Design review: a minibinder against an archaeal putative pterin-4-alpha-carbinolamine dehydratase

The site on this putative pterin-4-alpha-carbinolamine dehydratase from Archaea posed a mixed chemical problem. A binder had to cover small hydrophobic side chains and exposed backbone while accommodating an adjacent patch where arginines lay beside a glutamate. All structures and binding outcomes here were computed, and none has been measured.

Target sequence: MENASVAEAVRRLASGKCVTCNDAKPFTVAEASERLKDLPGWVLQSGSIQKEFRFKSYLAGLDFADSLGKIAELENHHPDLFIGWRRVKVVLSTHAIRGLSQNDFVMAAKSELEYSKYEDSMRR

Starting binder: GLTFELNIYDVEGFLLVQIQARDYDDDDGTRYFVLAVFKDGEAFIRFAEDGRQVTDQEEKLEILEKLRSEDQLKEVVEKLIKALQ

This is the structural model for those sequences.
Amino acid sequence: MENASVAEAVRRLASGKCVTCNDAKPFTVAEASERLKDLPGWVLQSGSIQKEFRFKSYLAGLDFADSLGKIAELENHHPDLFIGWRRVKVVLSTHAIRGLSQNDFVMAAKSELEYSKYEDSMRR
Amino acid sequence: GLTFELNIYDVEGFLLVQIQARDYDDDDGTRYFVLAVFKDGEAFIRFAEDGRQVTDQEEKLEILEKLRSEDQLKEVVEKLIKALQ
Repeated sequence: MENASVAEAVRRLASGKCVTCNDAKPFTVAEASERLKDLPGWVLQSGSIQKEFRFKSYLAGLDFADSLGKIAELENHHPDLFIGWRRVKVVLSTHAIRGLSQNDFVMAAKSELEYSKYEDSMRR
Repeated sequence: GLTFELNIYDVEGFLLVQIQARDYDDDDGTRYFVLAVFKDGEAFIRFAEDGRQVTDQEEKLEILEKLRSEDQLKEVVEKLIKALQ
């Protein structure tokens, strides 16, 4: 199934570590688009990538955001998080280069893995 | 009602099309997502519904038909339908 193939790609990408990238060139639109193929629902917007995640409860969204915050601290690469009614929008970019780096896609994949813990409760 | 955002990045030899939509006729508004990359006469198209990849061809066409009802999306949607077939 295509879902299984994308899930494998996400796990592979999420296994990466965020690294210092002060000298990196920002990804071009073409380079970002290639990575977005494996991240369904993520969009390129204004030099960042972002996705809004849905939850069955407001508190589940808060718990997800807290978990991402802890992951971000460990990786030293931090998304902006926007918490609304049963929705959390994750926005990723690399400030040091004013654009996108591999770190942004690694963190997006880690966000997907974390969100998978809530997907079973969304399925009925 | 349907709300949507269309983002197009047209760079030499490469076209990225992104559509995000919410159908508020459903409870809480079902979210639809389409990403299309056109390059060298080839197209890659990814669909998602509420963050989950949609892989079934009939479901993809149903999403596109819903989007086609919006006049501002009609031309883009016709291009996507053609690329799927």

The binder laid four strands across target V29, L36, K37 and the stretch from P40 to Q45, and reached toward target E52, R54, R86 and R87. Every substitution was made in the binder, and each candidate was compared with the template, meaning the best design up to that point.

1. L16F and F33Y enlarged two strand residues. L16 had grazed target V29, S33 and L44, while F33 had rested on target G41, W42 and V43. The candidate was predicted to bind far worse and was set aside. No reliable pose emerged, so crowding at either position was only a possible explanation.

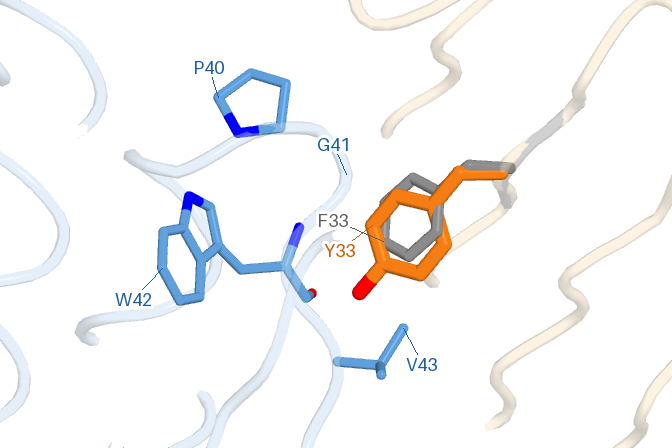
F33Y laid onto the earlier design's pose near target P40, G41, W42 and V43, with the old side chain gray, the new one orange and target residues blue. Each close-up shows one of several predicted models, with close polar atoms joined by dashes; the text goes by what most predictions agree on, which may be fewer bonds.

2. F14V and R46N shortened two strand residues. F14 had covered target V29, A30 and S33; R46 had touched target P40 and hydrogen-bonded to the K37 backbone. Predicted affinity rose, and this became the template. V14 retained target A30 and N46 kept the backbone bond, while binder V11, E12 and V37 gained contacts with target V29, T28 and S33, respectively. The smaller pair may have let the sheet settle closer.

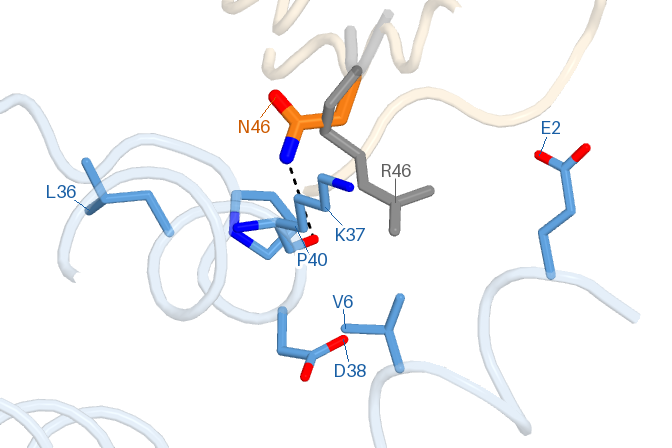
R46N beside target E2, V6, L36, K37, D38 and P40.

3. E12Q and D50V removed two loop charges. E12 had touched target T28, and D50 had formed a salt bridge with target R54. By the model, the candidate was far less likely to bind, and it was dropped. It could not be placed with confidence. Valine may have suited the arginine patch poorly, though E12Q could also have contributed.

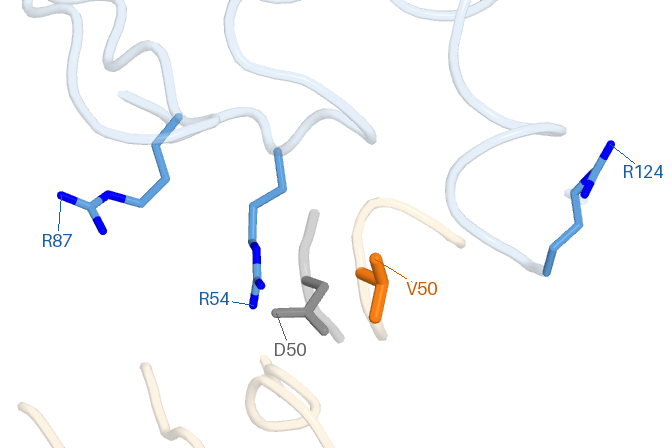
D50V beside target R54, R87 and R124.

4. R31F and F33T altered the third strand. R31 had paired with target E52 but lay against the like-charged R87, and F33 had spanned target P40 through V43. The pair was predicted to stabilize the complex and was carried into the template. F31 leaned on target E52, and T33 on G41. Less charge repulsion, less bulk or both could have explained the gain.

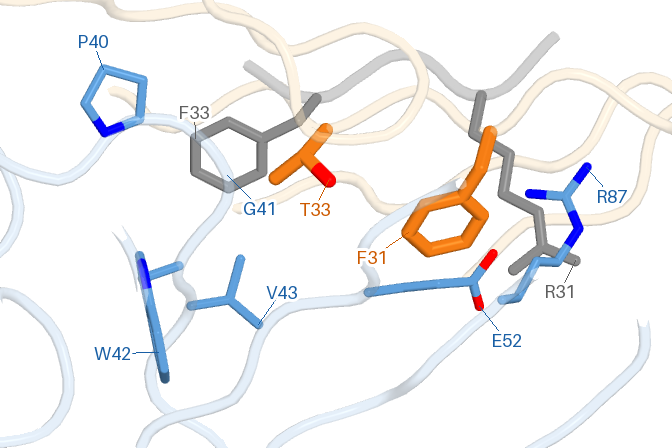
F33T and R31F with target P40, G41, W42, V43, E52 and R87.

5. Y9I and D50N came next. Y9 had contacted target V29 and L44, bonding to the latter's backbone; D50 had formed salt bridges with target R54 and R87. Predicted affinity held about level, and the template stayed. I9 kept only target V29, and binder G29 lost its bond to target R87. N50 hydrogen-bonded to target R54, which suggested that a neutral polar group could serve there.

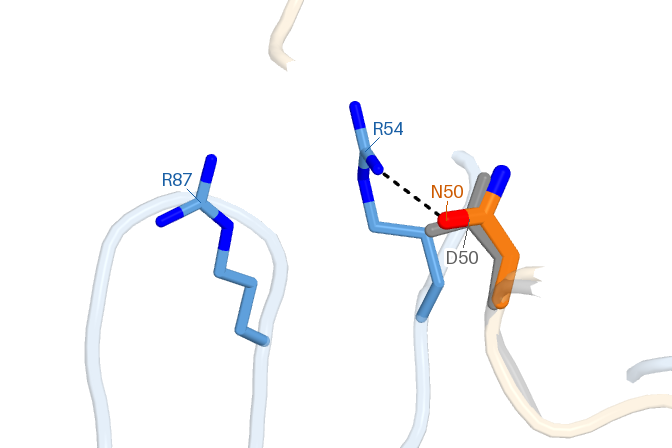
D50N beside target R54 and R87.

6. L16Y and G51Y introduced two tyrosines. L16 had sat against target L44, and the G51 backbone had bonded to target K51. Predicted affinity fell steeply, and neither substitution was kept. The model gave no dependable arrangement. A ring may again have been too large at position 16, or the loop may have needed glycine's flexibility.

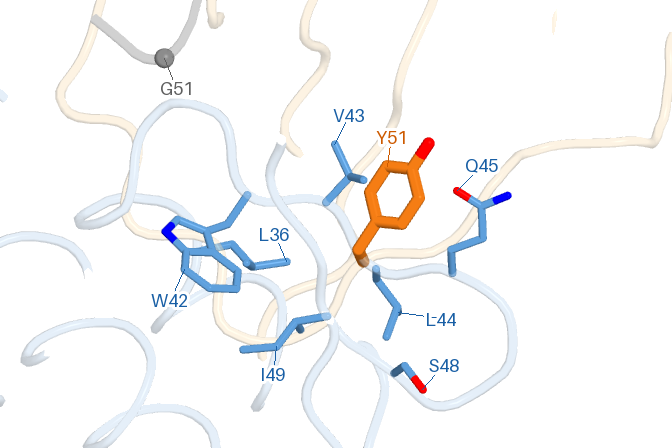
G51Y laid onto the earlier design's pose, with target L36, W42, V43, L44, Q45, S48 and I49.

7. G29W was combined with D50N. The G29 backbone had bonded to target R87, and D50 had paired with target R54 and R87. The candidate was predicted to bind about as well as the template, which remained. W29 lay against target R54, W85, R86 and R87, and both new residues hydrogen-bonded to R54. Binder D28 lost its backbone bond to target R87, perhaps offsetting the added packing.

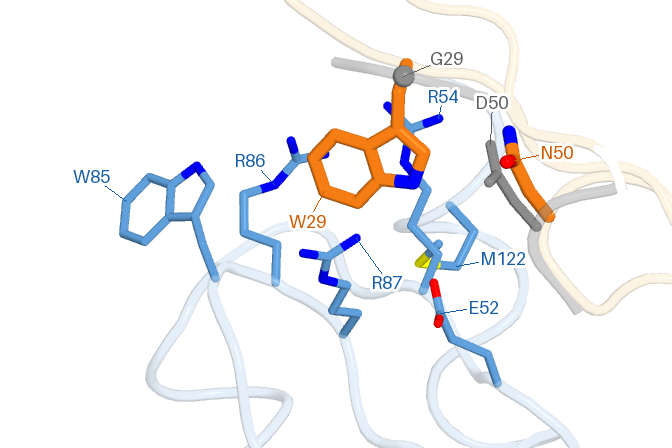
D50N and G29W with target E52, R54, W85, R86, R87 and M122.

8. R22Q and G29K moved a positive charge from strand to loop. R22 had formed a salt bridge with target E52, close to R87, the target partner of G29. Predicted stability scarcely changed, so the template stood. Q22 only brushed target R87, and binder D28 lost its links to target R86 and R87. New backbone bonds from binder D28 and K29 to target R54 may have compensated.

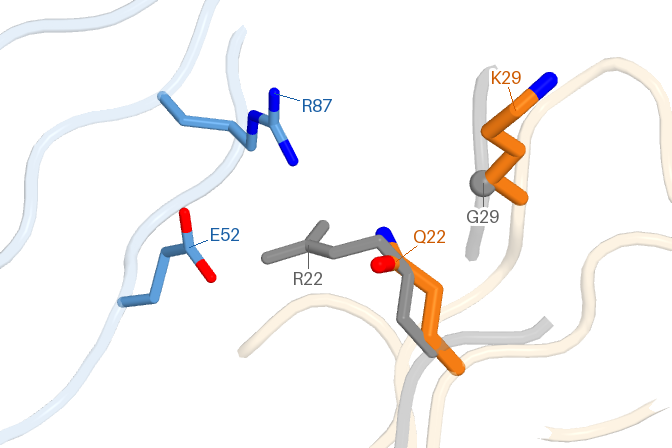
R22Q and G29K near target E52 and R87.

9. D10E and L61S changed a strand residue and a helix residue, neither in lasting contact with the target. Modelled affinity was essentially the same, and neither was adopted. The new side chains also made no steady contact, which probably explained the indifference.

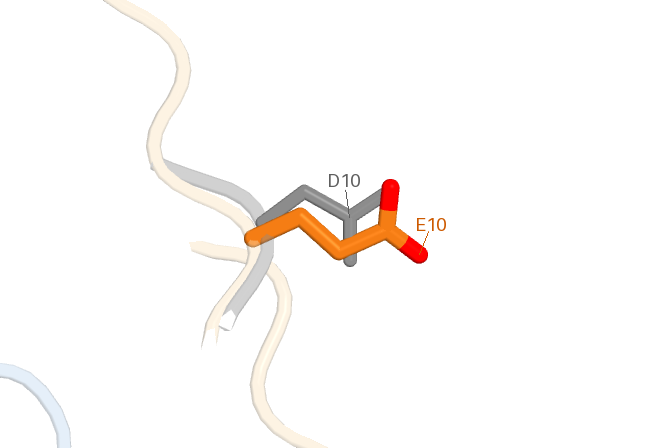
D10E, with no target residue close enough to be drawn.

10. R22K and F31L preserved charge and hydrophobicity, respectively. Both old residues had met target E52, R22 through a salt bridge and F31 through packing. The candidate was about as likely to bind, by the model, and the template was retained. K22 and L31 reproduced those contacts, so the exact side-chain shapes seemed unimportant.

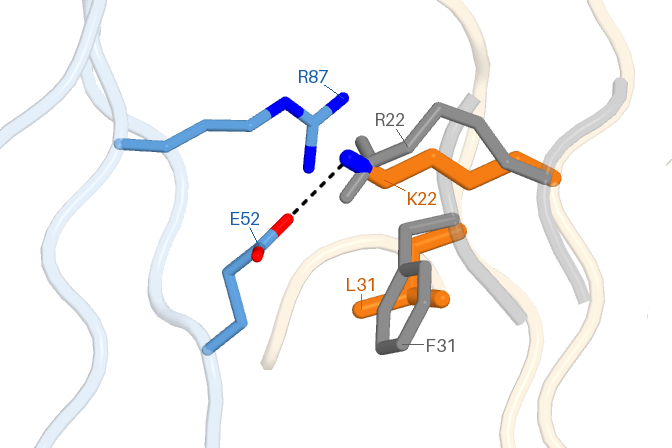
R22K and F31L near target E52 and R87.

11. F31N and R52E replaced a ring that had rested on target E52 and an arginine that had approached target R123. Predicted binding was little altered, leaving the template in place. N31 hydrogen-bonded to target E52, while the binder's new glutamate lay against target E119. Reversing the charge apparently traded one repulsion for another.

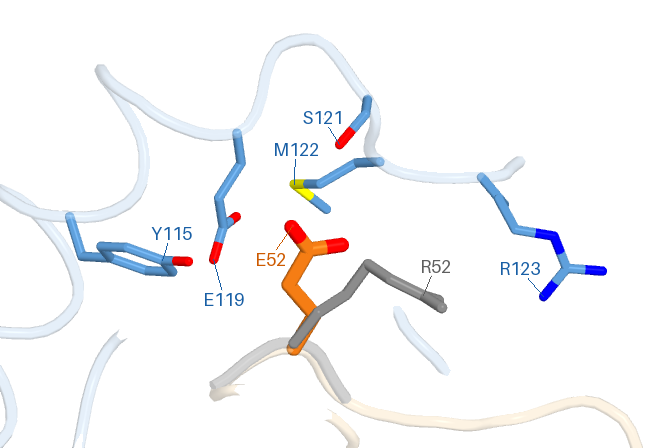
R52E with target Y115, E119, S121, M122 and R123.

12. F31Y and F44H made two rings more polar. F31 had contacted target E52, and F44 target K37. The pair was predicted neither to stabilize nor to destabilize the complex appreciably, and was not kept. Each ring held its partner, suggesting that these positions tolerated added polarity.

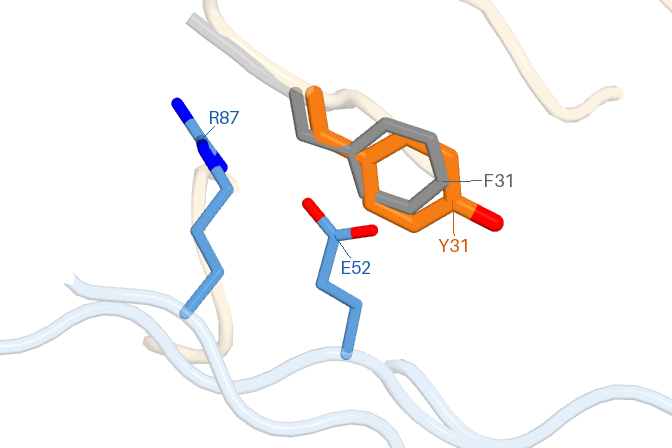
F31Y beside target E52 and R87.

13. Y9S and Q53D shortened residues that had touched target V29 and L44, and target V6 and P40, respectively. Predicted affinity stayed near that of the template, which continued. S9 barely reached target V29, and D53 kept only P40. Binder T33 gained target V43 and binder D50 gained a backbone bond with target R54, possibly balancing the losses.

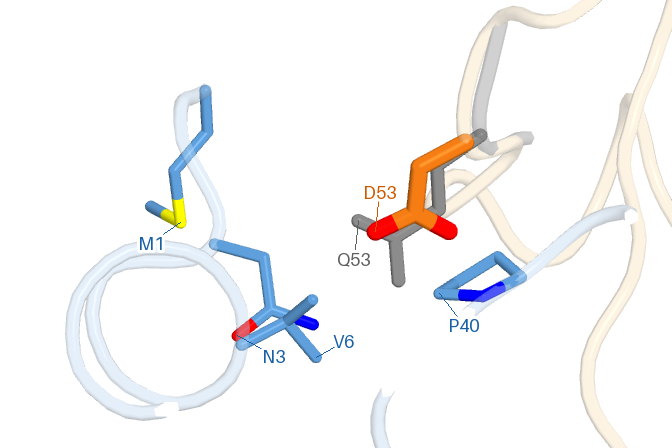
Q53D with target M1, N3, V6 and P40.

14. R22Y and G29S replaced the arginine paired with target E52 and the glycine bonded to target R87. The candidate was predicted to bind comparably, and the template was unchanged. Y22 hydrogen-bonded to target E52 and R87, and S29 to target R54. These bonds may have made up for binder D28 losing its links to target R86 and R87.

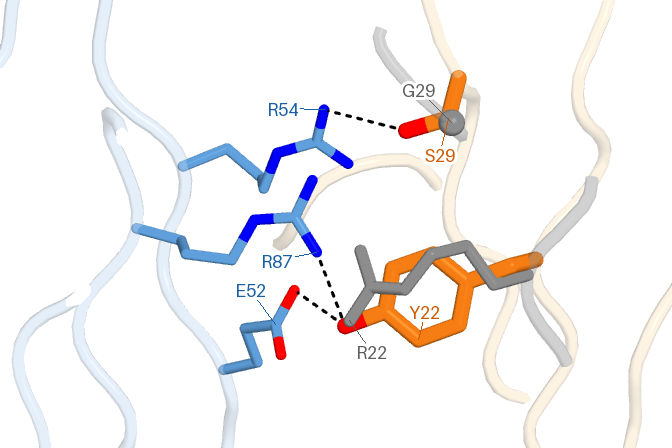
R22Y and G29S near target E52, R54 and R87.

15. V37S and N46W altered neighboring strands. V37 had lain against target S33 and K37; N46 had touched target P40 and bonded to the L36 and K37 backbone. The pair was predicted to destabilize the complex and was discarded. S37 hydrogen-bonded to target S33. W46 spread over target K37 and L39 through W42 but kept only the L36 bond, and binder T33 lost target G41. The indole may have wedged the sheet away, or valine's packing may have been missed.

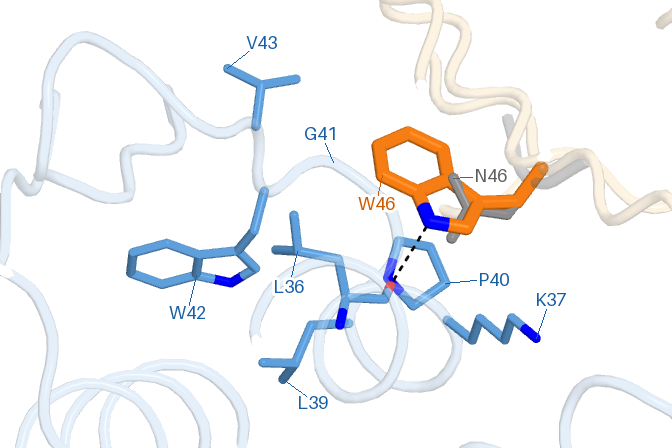
N46W with target L36, K37, L39, P40, G41, W42 and V43.

16. D50N and Q53D shifted a negative charge along one loop. D50 had paired with target R54 and R87, and Q53 had touched target V6 and P40. Computed affinity hardly moved, and the template held. N50 met target R54 through packing and a backbone bond, while D53 stayed on target P40, which apparently sufficed to seat the loop.

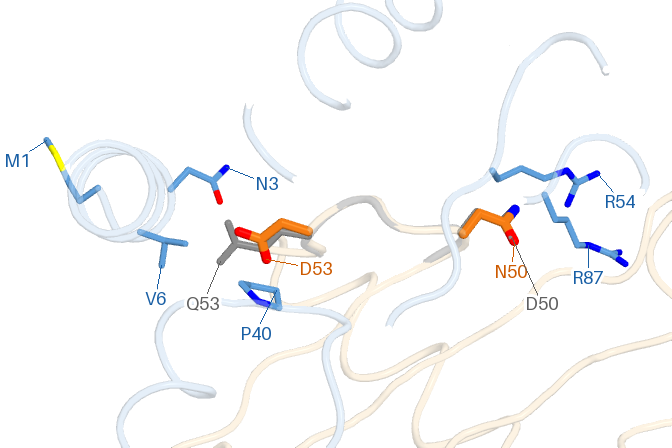
D50N and Q53D with target M1, N3, V6, P40, R54 and R87.

17. L16K and N46V replaced the leucine against target L44 and the asparagine bonded to the backbone of target L36 and K37. The candidate was predicted to bind much worse and was rejected. No trustworthy pose was available to explain this. A buried lysine charge and valine's lack of side-chain hydrogen bonding were both plausible causes.

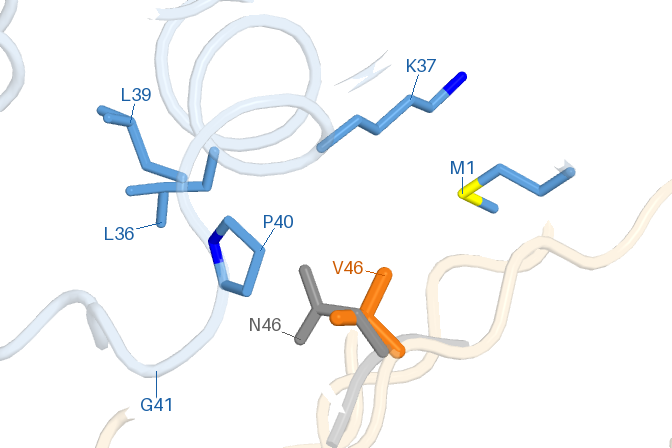
N46V with target M1, L36, K37, L39, P40 and G41.

18. D50N was paired with R68K. D50 had formed salt bridges with target R54 and R87, whereas R68, in the helix, had no steady target contact. Predicted affinity was about equal, and the template remained. N50 still lay on target R54 and kept a backbone bond to target Y115, while K68 stayed uninvolved. The charge at position 50 therefore appeared dispensable.

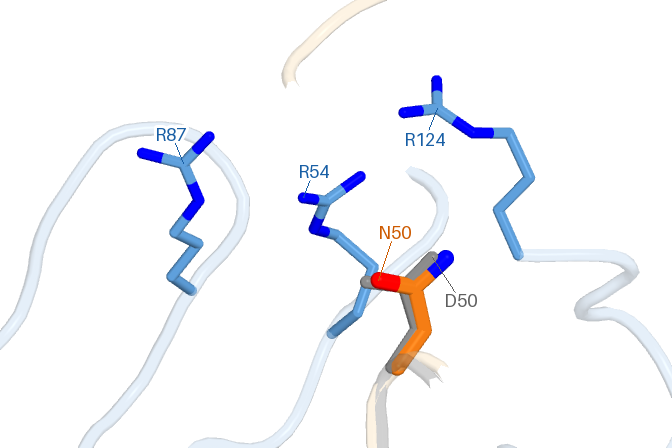
D50N beside target R54, R87 and R124.

The best design overall was candidate 4, which carried F14V, R31F, F33T and R46N and was predicted to bind far better than the start, with a confidently modelled interface.

Final binder: GLTFELNIYDVEGVLLVQIQARDYDDDDGTFYTVLAVFKDGEAFINFAEDGRQVTDQEEKLEILEKLRSEDQLKEVVEKLIKALQ

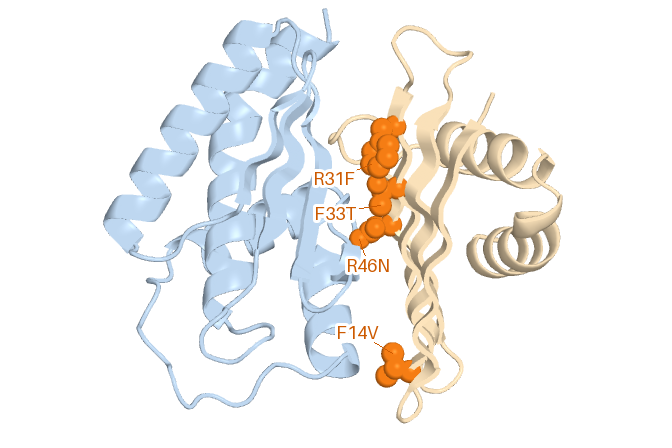
The whole final complex, with the target pale blue, the binder pale orange and side chains that differ from the start as orange spheres.

The predictions favored a sheet of compact side chains: binder V14, L16, T33, L35 and V37 against target A30, L44, G41, L36 and K37, respectively. Amides satisfied exposed backbone, with binder N46 bonding to target L36 and K37, and the unvaried binder Q18 to target L44. At the charged patch, binder D27, D28 and D50 met target arginines, although asparagine served about equally at position 50. Binder position 31 accepted several uncharged residues, and positions 9, 22 and 29 were also permissive, with extra contacts bringing no predicted gain.

The predictions disfavored candidates with a ring or a positive charge at binder position 16, tyrosine at 33 or 51, tryptophan or valine at 46, serine at 37, or valine at 50 together with glutamine at 12. Because substitutions came in pairs, none of these was isolated as a cause. The most consistent guidance was to keep leucine at 16, a small hydrogen-bonding side chain at 46 and a polar residue at 50.